Substitutions in a minibinder against a DUF4375 domain-containing protein

The target was a DUF4375 domain-containing protein from a Gammaproteobacteria bacterium.

Target sequence: MCAGGAFPATVGGRSKSSLAGKETPVDAALARALVEALQAEVNNGGFEQFFFNSAGDRTRETIEALSAIGAPHTASIVGRAAAKFPGGLPPEDRFARQRLLLDRVSPDSDAFSEEDAAFLEHREDLEALVSKYAG

Starting binder sequence: MKEEKFEELLEEFKELVEEVLERQKEEGEDAVTPEDEEELIELLKEMLEVSDGNEEELFDILEKISKGNFPLYKKLKKVYREYRA

Predicted structure:
């Protein structure tokens, strides 16, 4: 079961500066929110739904969160789906991303068939991984 | 003129979407009828006829539809694309 929690309004709040030359650990609450949003969208309408909606605003951060919690297979799936956008990553601006998705990336709603199928195999137990990461 | 008409149609579209999604929450996806879908399609076509491309609010509504009824979203997306193609 995907977590049914609401998508927090502040999930995308700006982080304070990272230390130079060092990866900043992903905040546990942020990781949980990003991963739960990903699951909710993809389980319901695939990556097309994920990218069409607000969860897709933070695709880069979502991939980082998946890696941080120990879900590299899922991170790879999201990365492959994201790479279908021009420039290799979906625009963070939602309206721009929505237009690209409809006009160029998935005009026939079939661009993500392989990634949807791979994600829905649930090879990695994301709920367990998030819980372990959050402590 | 055209902006006012678009806004009127957008409000009608939004209200029908809210009704349809609320009925669906209470009665299941079968509560969304072909008649509801056709009315939404017609409102969308009318909006697109008068649209000047300022469609962010329309896309906000399409976002709600995608979360609540993804198959309906895909039908409306197809209409949008066919009209703009």
């Amino acid at each position: 079961m995907c977590a049914g929690g609401a998508f927090p309004a502040t999930v995308g709040g700006r982080s304070k500066s990272s230390l130079a030359g060092k990866e900043t650990p992903v905040d546990a609450a942020l990781a949980r929110a990003l991963v739960e949003a990903l699951q909710a969208e993809v389980n319901n309408g695939g990556f097309e739904q994920f990218f069409f909606n607000s969860a897709g605003d933070r695709t880069r951060e979502t991939i980082e969160a998946l890696s941080a919690i120990g879900a590299p297979h899922t991170a790879s799936i999201v990365g492959r789906a994201a790479a279908k956008f021009p420039g290799g990553l979906p625009p963070e601006d939602r309206f721009a991303r929505q237009r690209l998705l409809l006009d160029r990336v998935s005009p026939d709603s079939d661009a993500f068939s392989e990634e949807d199928a791979a994600f829905l195999e649930h090879r990695e137990d994301l709920e367990a991984l998030v819980s372990k990461y959050a402590g | 003129m055209k902006e006012e008409k678009f806004e009127e149609l957008l409000e009608e579209f939004k209200e029908l979407v809210e009704e349809v999604l609320e009925r669906q929450k209470e009665e299941g996806e079968d509560a969304v009828t072909p008649e509801d879908e056709e009315e939404l399609i017609e409102l969308l076509k009318e909006m697109l006829e008068v649209s000047d491309g300022n469609e962010e609010e329309l896309f906000d509504i399409l976002e709600k539809i995608s979360k609540g009824n993804f198959p309906l979203y895909k039908k409306l997306k197809k209409v949008y694309r066919e009209y703009r193609a």

All structures and binding outcomes described here were predicted by computation, and none was measured in an experiment.

Round 1 made F59L and R84Q in the starting binder. F59 lay against target F52, F95, Q98, R99 and L102, while R84 had no stable contact. The variant was predicted to bind far worse. L59 reached only target F95, although the backbone of binder G53 gained a hydrogen bond to target R99. Leucine probably could not fill the space occupied by the aromatic ring.

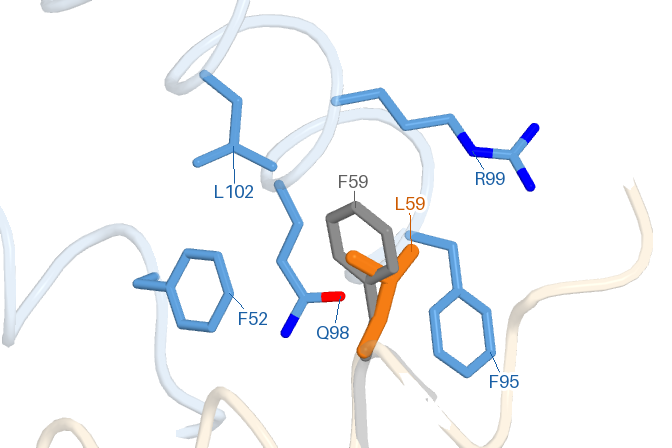
F59L beside target F52, F95, Q98, R99 and L102, with the old side chain in gray, the new one in orange and target residues in blue. These views use one predicted model apiece and draw its polar contacts as dashes; the discussion ignores those that don't recur across predictions.

Round 2 combined E56K, L58I, P71G and Y83F. Of these binder residues, only E56 touched the target, at F95. Predicted binding was stronger, and this variant became the template, the design on which further substitutions were made. K56 still rested on target F95, and binder E63 exchanged a hydrogen bond to the backbone of target S54 for one to Q98. The other substituted positions stayed out of contact, and no single substitution could be credited.

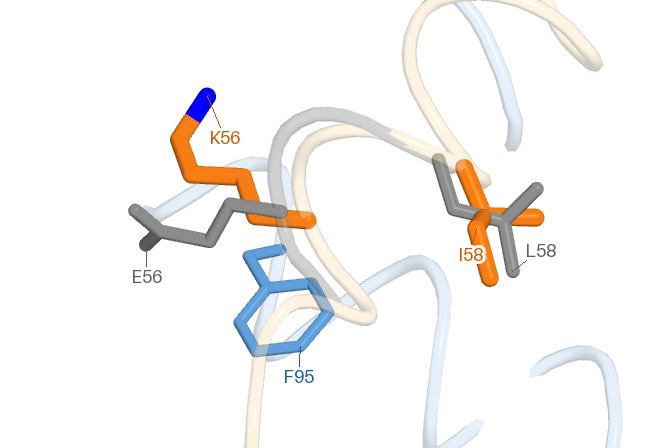
E56K and L58I with target F95.

Round 3 introduced S66P, K67R, Y73F and Y80K. Binder S66 and K67 both engaged target N44 and N53, and K67 formed a salt bridge with target E41. Binder Y73 hydrogen-bonded to target E48 and touched F52, while Y80 lay on target L102. The set was computed to be highly unfavorable and gave no reliable complex. Proline may have distorted the binder's third helix, and phenylalanine lacks the hydroxyl that bonded to E48.

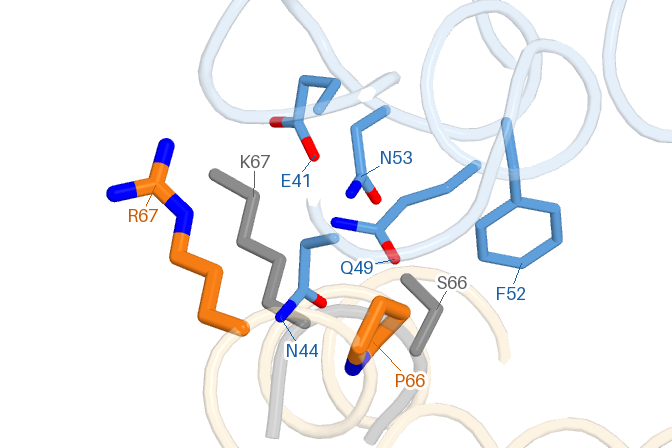
K67R and S66P with target E41, N44, Q49, F52 and N53.

Round 4 tested F59L, E63V, K77Y and R84D. Besides the ring of F59, this removed binder salt bridges from E63 to target R94, from K77 to target E48 and, in this template, from R84 to target D103. The variant was expected to be a much weaker binder. Its placement was uncertain, but losing nonpolar contact and charge pairing together was a plausible cause.

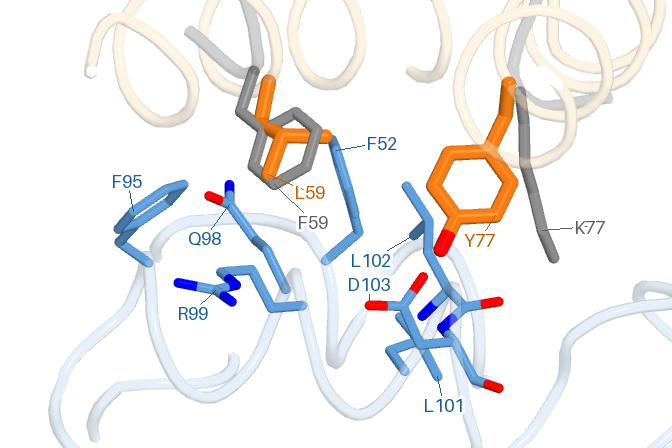
K77Y and F59L, overlaid on the template's pose, near target F52, F95, R99, L102 and D103.

In round 5, E55K changed a binder residue touching target F95, and E63P changed one that contacted target F52, N53, R94 and Q98. The pair was predicted to be severely deleterious, and no dependable binding mode emerged. Proline cannot pair with R94 and lacks the backbone NH needed within a helix, so it was the likelier cause.

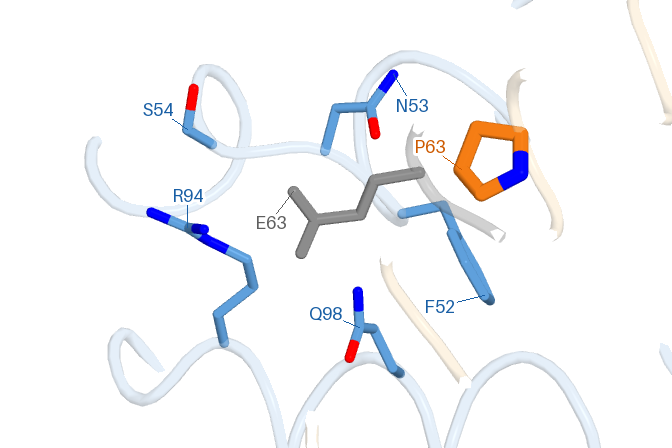
E63P with target F52, N53, S54, R94 and Q98.

Round 6 comprised V17A, G53E, K56E and S66Q. Binder V17 and G53 made no lasting contact, K56 touched target F95, and S66 hydrogen-bonded to target N44 and N53. Predicted binding was much weaker. E56 kept its contact, but Q66 leaned on target Q49 and F52 without the serine's hydrogen bonds, and binder F70 lost target E48 and Q49. The longer glutamine may have crowded the neighboring ring.

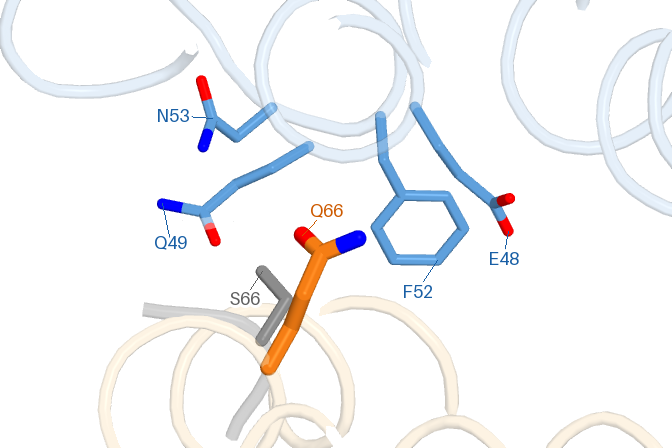
S66Q with target E48, Q49, F52 and N53.

Round 7 made S66Y, F70A, K74R and R81N. Binder F70 covered target G45, E48 and Q49 near the S66 site, K74 touched target S109, and R81 contacted target P107 and the backbone of L102. The design was predicted to bind far worse. Y66 spread toward the surface vacated by F70 and hydrogen-bonded to the backbone of target G45 and Q49, while A70 lost contact. R74 only grazed target S109, and N81 bonded to the P107 backbone. The tyrosine apparently did not compensate for the lost contacts.

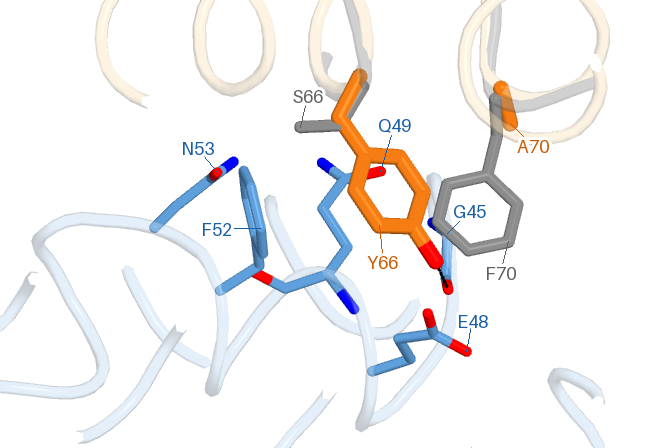
S66Y and F70A with target G45, E48, Q49, F52 and N53.

D36E, K56E, K64E and S66G followed in round 8. Binder D36 and K64 had no persistent contacts, whereas K56 touched target F95 and S66 bonded to target N44 and N53. These changes were computed to be strongly unfavorable. G66 made only glancing contact, binder E63 lost its bond to target Q98, and binder K67 lost its salt bridge with target E41. Glycine may have loosened the helix, and the added negative charge may also have contributed.

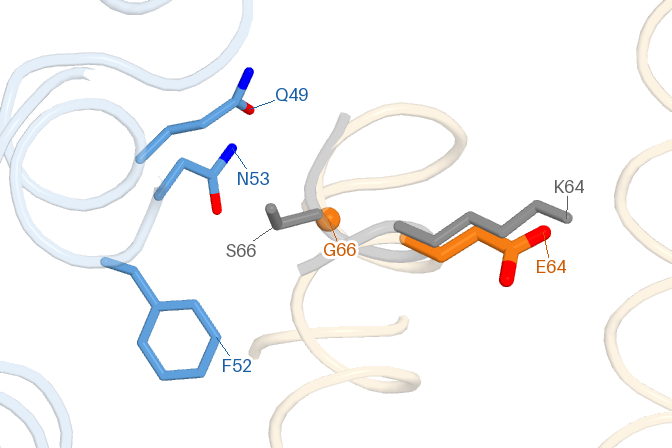
S66G and K64E with target Q49, F52 and N53.

Round 9 paired S66Q with R81A, replacing the binder serine bonded to target N53 and the arginine bonded to the backbone of target L102. A far weaker binder was expected, and the complex could not be modelled with confidence. Glutamine may again have been too long, while alanine cannot supply the arginine's side-chain hydrogen bond.

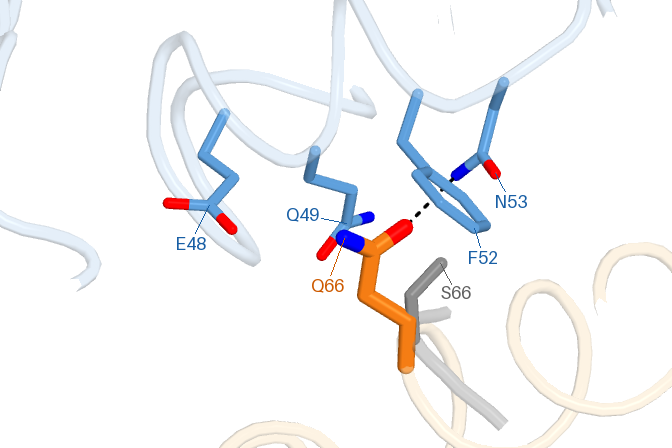
S66Q with target E48, Q49, F52 and N53.

Round 10 applied E55D, L62E, E63Q and R84I. Binder E55 and L62 touched target F95 and F52, respectively, while E63 and R84 paired with target R94 and D103. Predicted binding was far weaker, with no well-defined arrangement of the chains. Placing a carboxylate against the F52 ring while neutralizing the binder's side of the R94 salt bridge was probably costly.

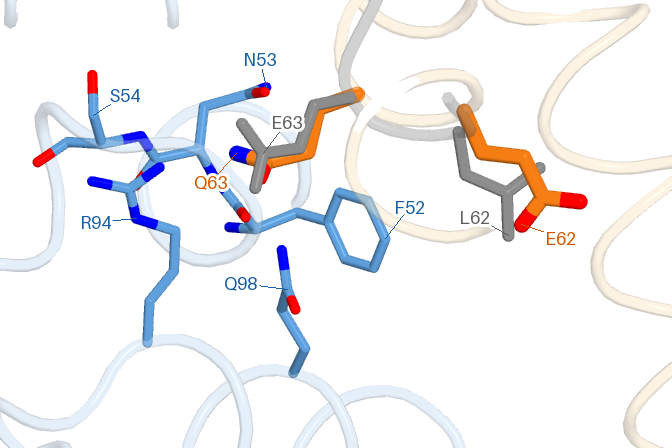
E63Q and L62E, overlaid on the template's pose, near target F52, N53, R94 and Q98.

Round 11 introduced K56V, E63Y, F70L and R81I. The original binder residues contacted target F95, R94, the G45 to Q49 surface and L102, respectively. The combination was predicted to be highly deleterious and yielded no trustworthy structure of the complex. Tyrosine could not replace the charge of E63, nor isoleucine the hydrogen bond of R81, and leucine may have covered less surface than F70.

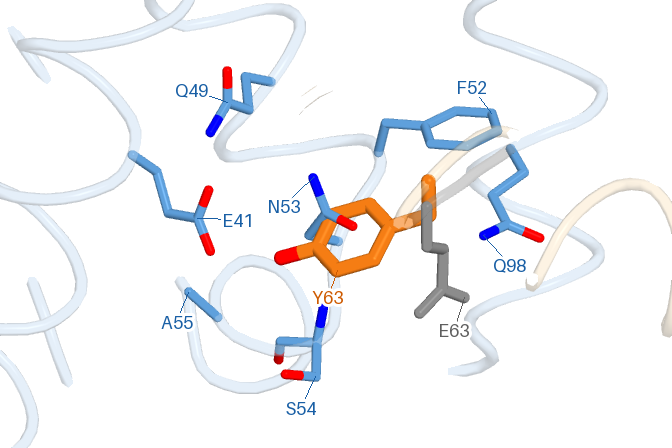
E63Y, overlaid on the template's pose, near target F52, N53, S54 and Q98.

Round 12 combined F59K, E63R, K67Y and R81M. Binder F59 sat among target F52, F95 and R99, E63 and K67 paired with target R94 and E41, and R81 bonded to target L102. The variant was predicted to bind much worse, and its position on the target was unresolved. In the template's arrangement, K59 and R63 would bring positive charge near target R99 and R94, suggesting repulsion.

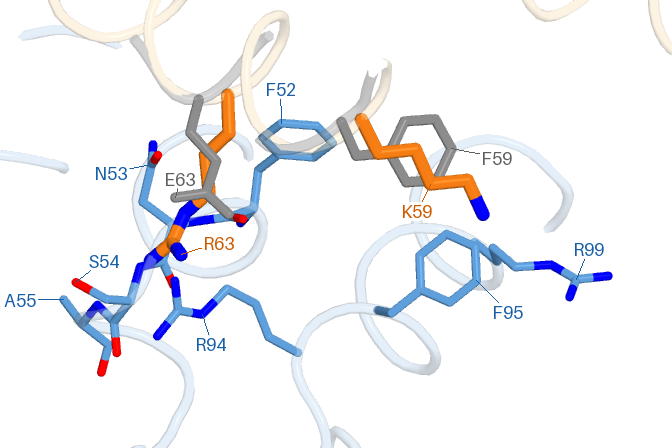
E63R and F59K, overlaid on the template's pose, near target F52, R94, F95 and R99.

Round 13 tested F59D, S66L, K67H and F70R. It replaced the binder rings lying on target F95 and G45, along with the polar residues that engaged target N44 and N53. The result was computed to be very unfavorable, without a credible bound structure. Charged side chains were probably poor replacements for rings that sheltered broad patches of the target.

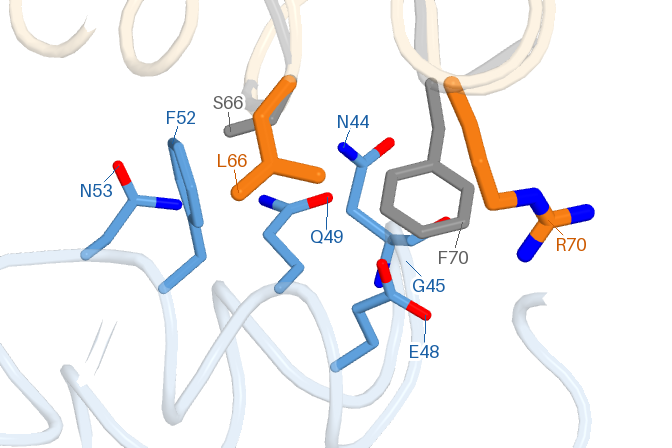
F70R and S66L, overlaid on the template's pose, near target G45, E48, Q49, F52 and N53.

Round 14 made E55A, F59V, K67E and K77G. Binder E55 and F59 shared target F95, while K67 and K77 paired with target E41 and E48. The design was expected to be a far weaker binder. A55 scarcely reached F95, V59 lost target R99 and L102, E67 faced the like charge of E41, and G77 lost contact. Binder R81 took over the salt bridge with E48, which evidently did not offset the repulsion and poorer fit.

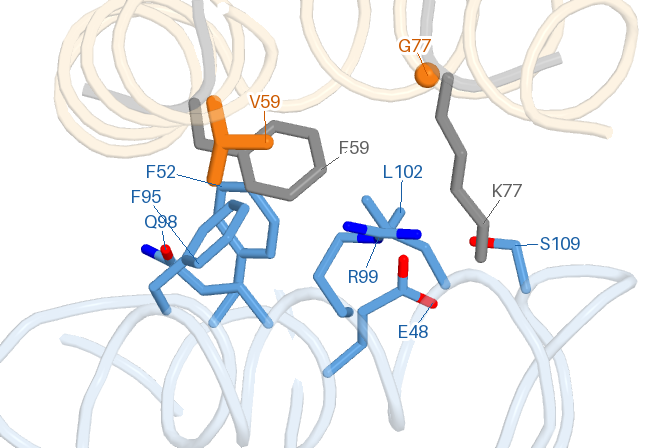
F59V and K77G with target E48, F52, F95, Q98, R99, L102 and S109.

Round 15 introduced I41F and E57K, in the binder's second and third helices, where neither residue made steady contact with the target. The variant was predicted to bind better and became the new template. Binder F41 and K57 also stayed out of contact, so the interface did not explain the gain. An effect on the binder's fold or overall charge was possible.

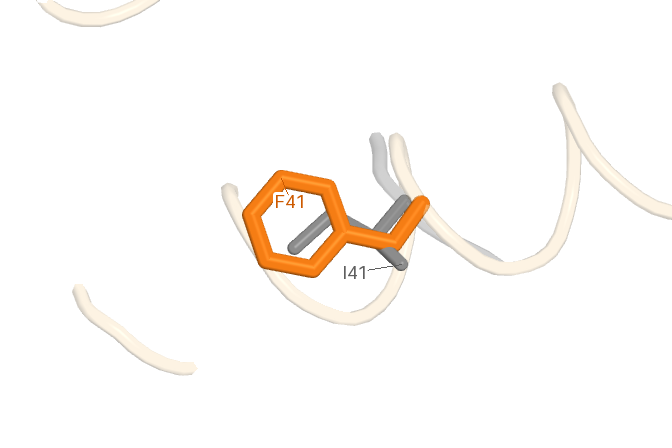
I41F, with no target residue close enough to be drawn.

Round 16 paired E55L with K77Y. Binder E55 touched target F95, while K77 formed a salt bridge with target E48 and contacted L102, S106, P107 and S109. Predicted binding was much weaker. L55 kept its contact, and Y77 still reached the target's S106 to S109 loop, but the salt bridge and the hydrogen bond to S109 were gone. Binder F70 also lost E48. The charge at position 77 probably mattered more than added bulk.

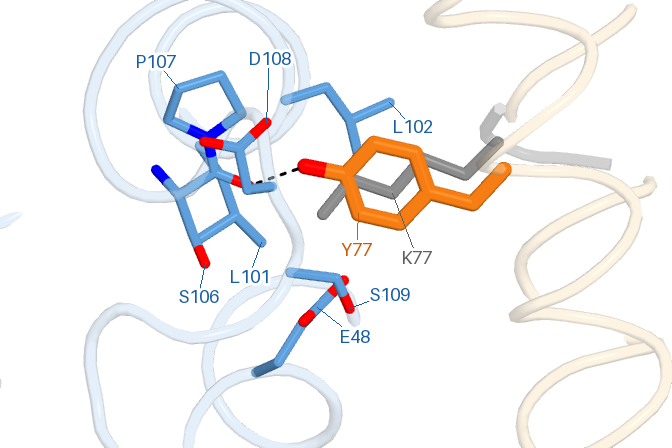
K77Y with target E48, L102, S106, P107 and S109.

Round 17 comprised E3K, K5R, E29F and R84K. Only binder R84 had a stable contact, its salt bridge with target D103. The set was predicted to be neutral, and the template was retained. None of the new residues held a contact, suggesting that this peripheral salt bridge was dispensable.

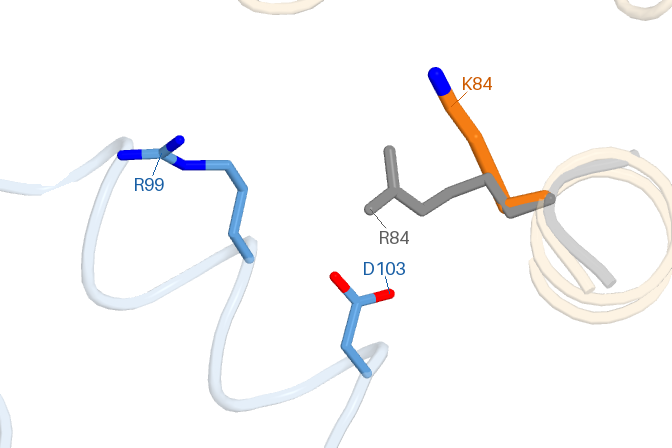
R84K with target R99 and D103.

In round 18, I61V changed a binder residue with no target contact, and S66N changed the serine hydrogen-bonded to target N53. The variant was predicted to bind worse. N66 preserved that bond and also pressed on target Q49 and F52, while binder F59 lost contact with F52. Even a modestly larger side chain may have disturbed the fit, although an effect of I61V was not excluded.

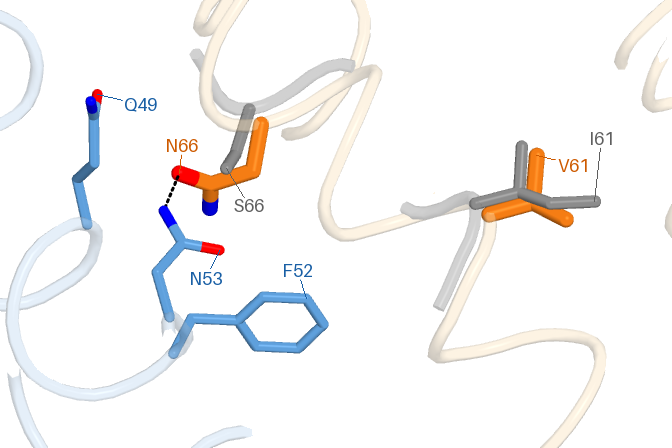
S66N and I61V with target Q49, F52 and N53.

Round 19 made Y73F and K77E, at binder residues that engaged target E48 through a hydrogen bond and a salt bridge, respectively. The pair was computed to be strongly unfavorable. F73 touched only target F52, while E77 sat close to the like-charged E48 and lost the S106 to S109 loop. Binder E63 also lost target F52 and Q98. Replacing attraction to E48 with repulsion was the likely reason.

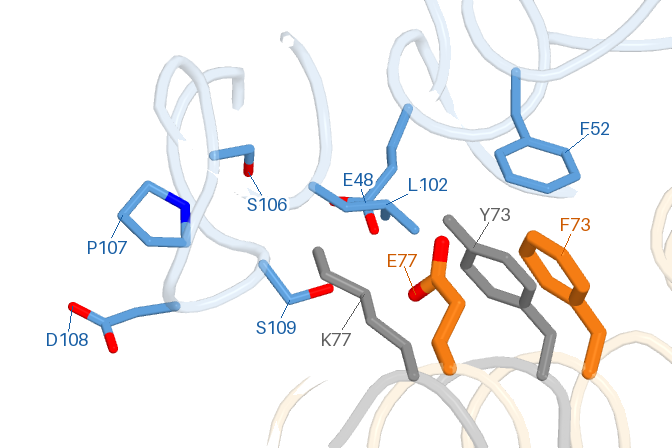
K77E and Y73F with target E48, F52, L102, S106, P107 and S109.

The best design overall came from round 15 and was predicted to bind far better than the start, with a confidently modelled interface. It carried E56K, L58I, P71G and Y83F from round 2, together with I41F and E57K.

Final binder sequence: MKEEKFEELLEEFKELVEEVLERQKEEGEDAVTPEDEEELFELLKEMLEVSDGNEKKIFDILEKISKGNFGLYKKLKKVYREFRA

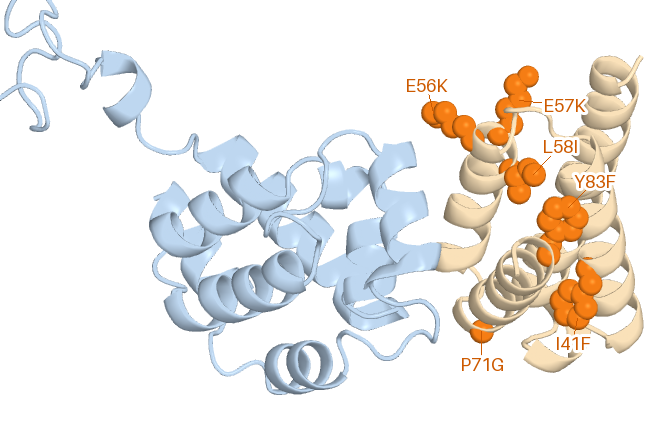
The final complex, with the target in pale blue, the binder in pale orange and side chains that differ from the start as orange spheres.

The predictions favored an interface carried by the binder's third and fourth helices, although the combined substitutions made each position's role an inference. They favored phenylalanine at binder position 59 against target F52, F95 and L102, a nonpolar L62 beside it, and another phenylalanine at 70 over target G45, E48 and Q49. Around these, they favored complementary charges, with binder E63 facing target R94, K67 facing E41 and K77 facing E48. Hydrogen bonds from a small serine at 66 to target N53, from Y73 to target E48 and from R81 to the target L102 backbone completed the site.

The predictions argued against smaller or charged residues at binder positions 59 and 70, proline within the third helix, glycine or larger side chains at 66, and lost or reversed charges at 63, 67 and 77. Position 84 tolerated lysine, and the favored designs kept the central contact residues while changing positions at the edge of the interface or outside it.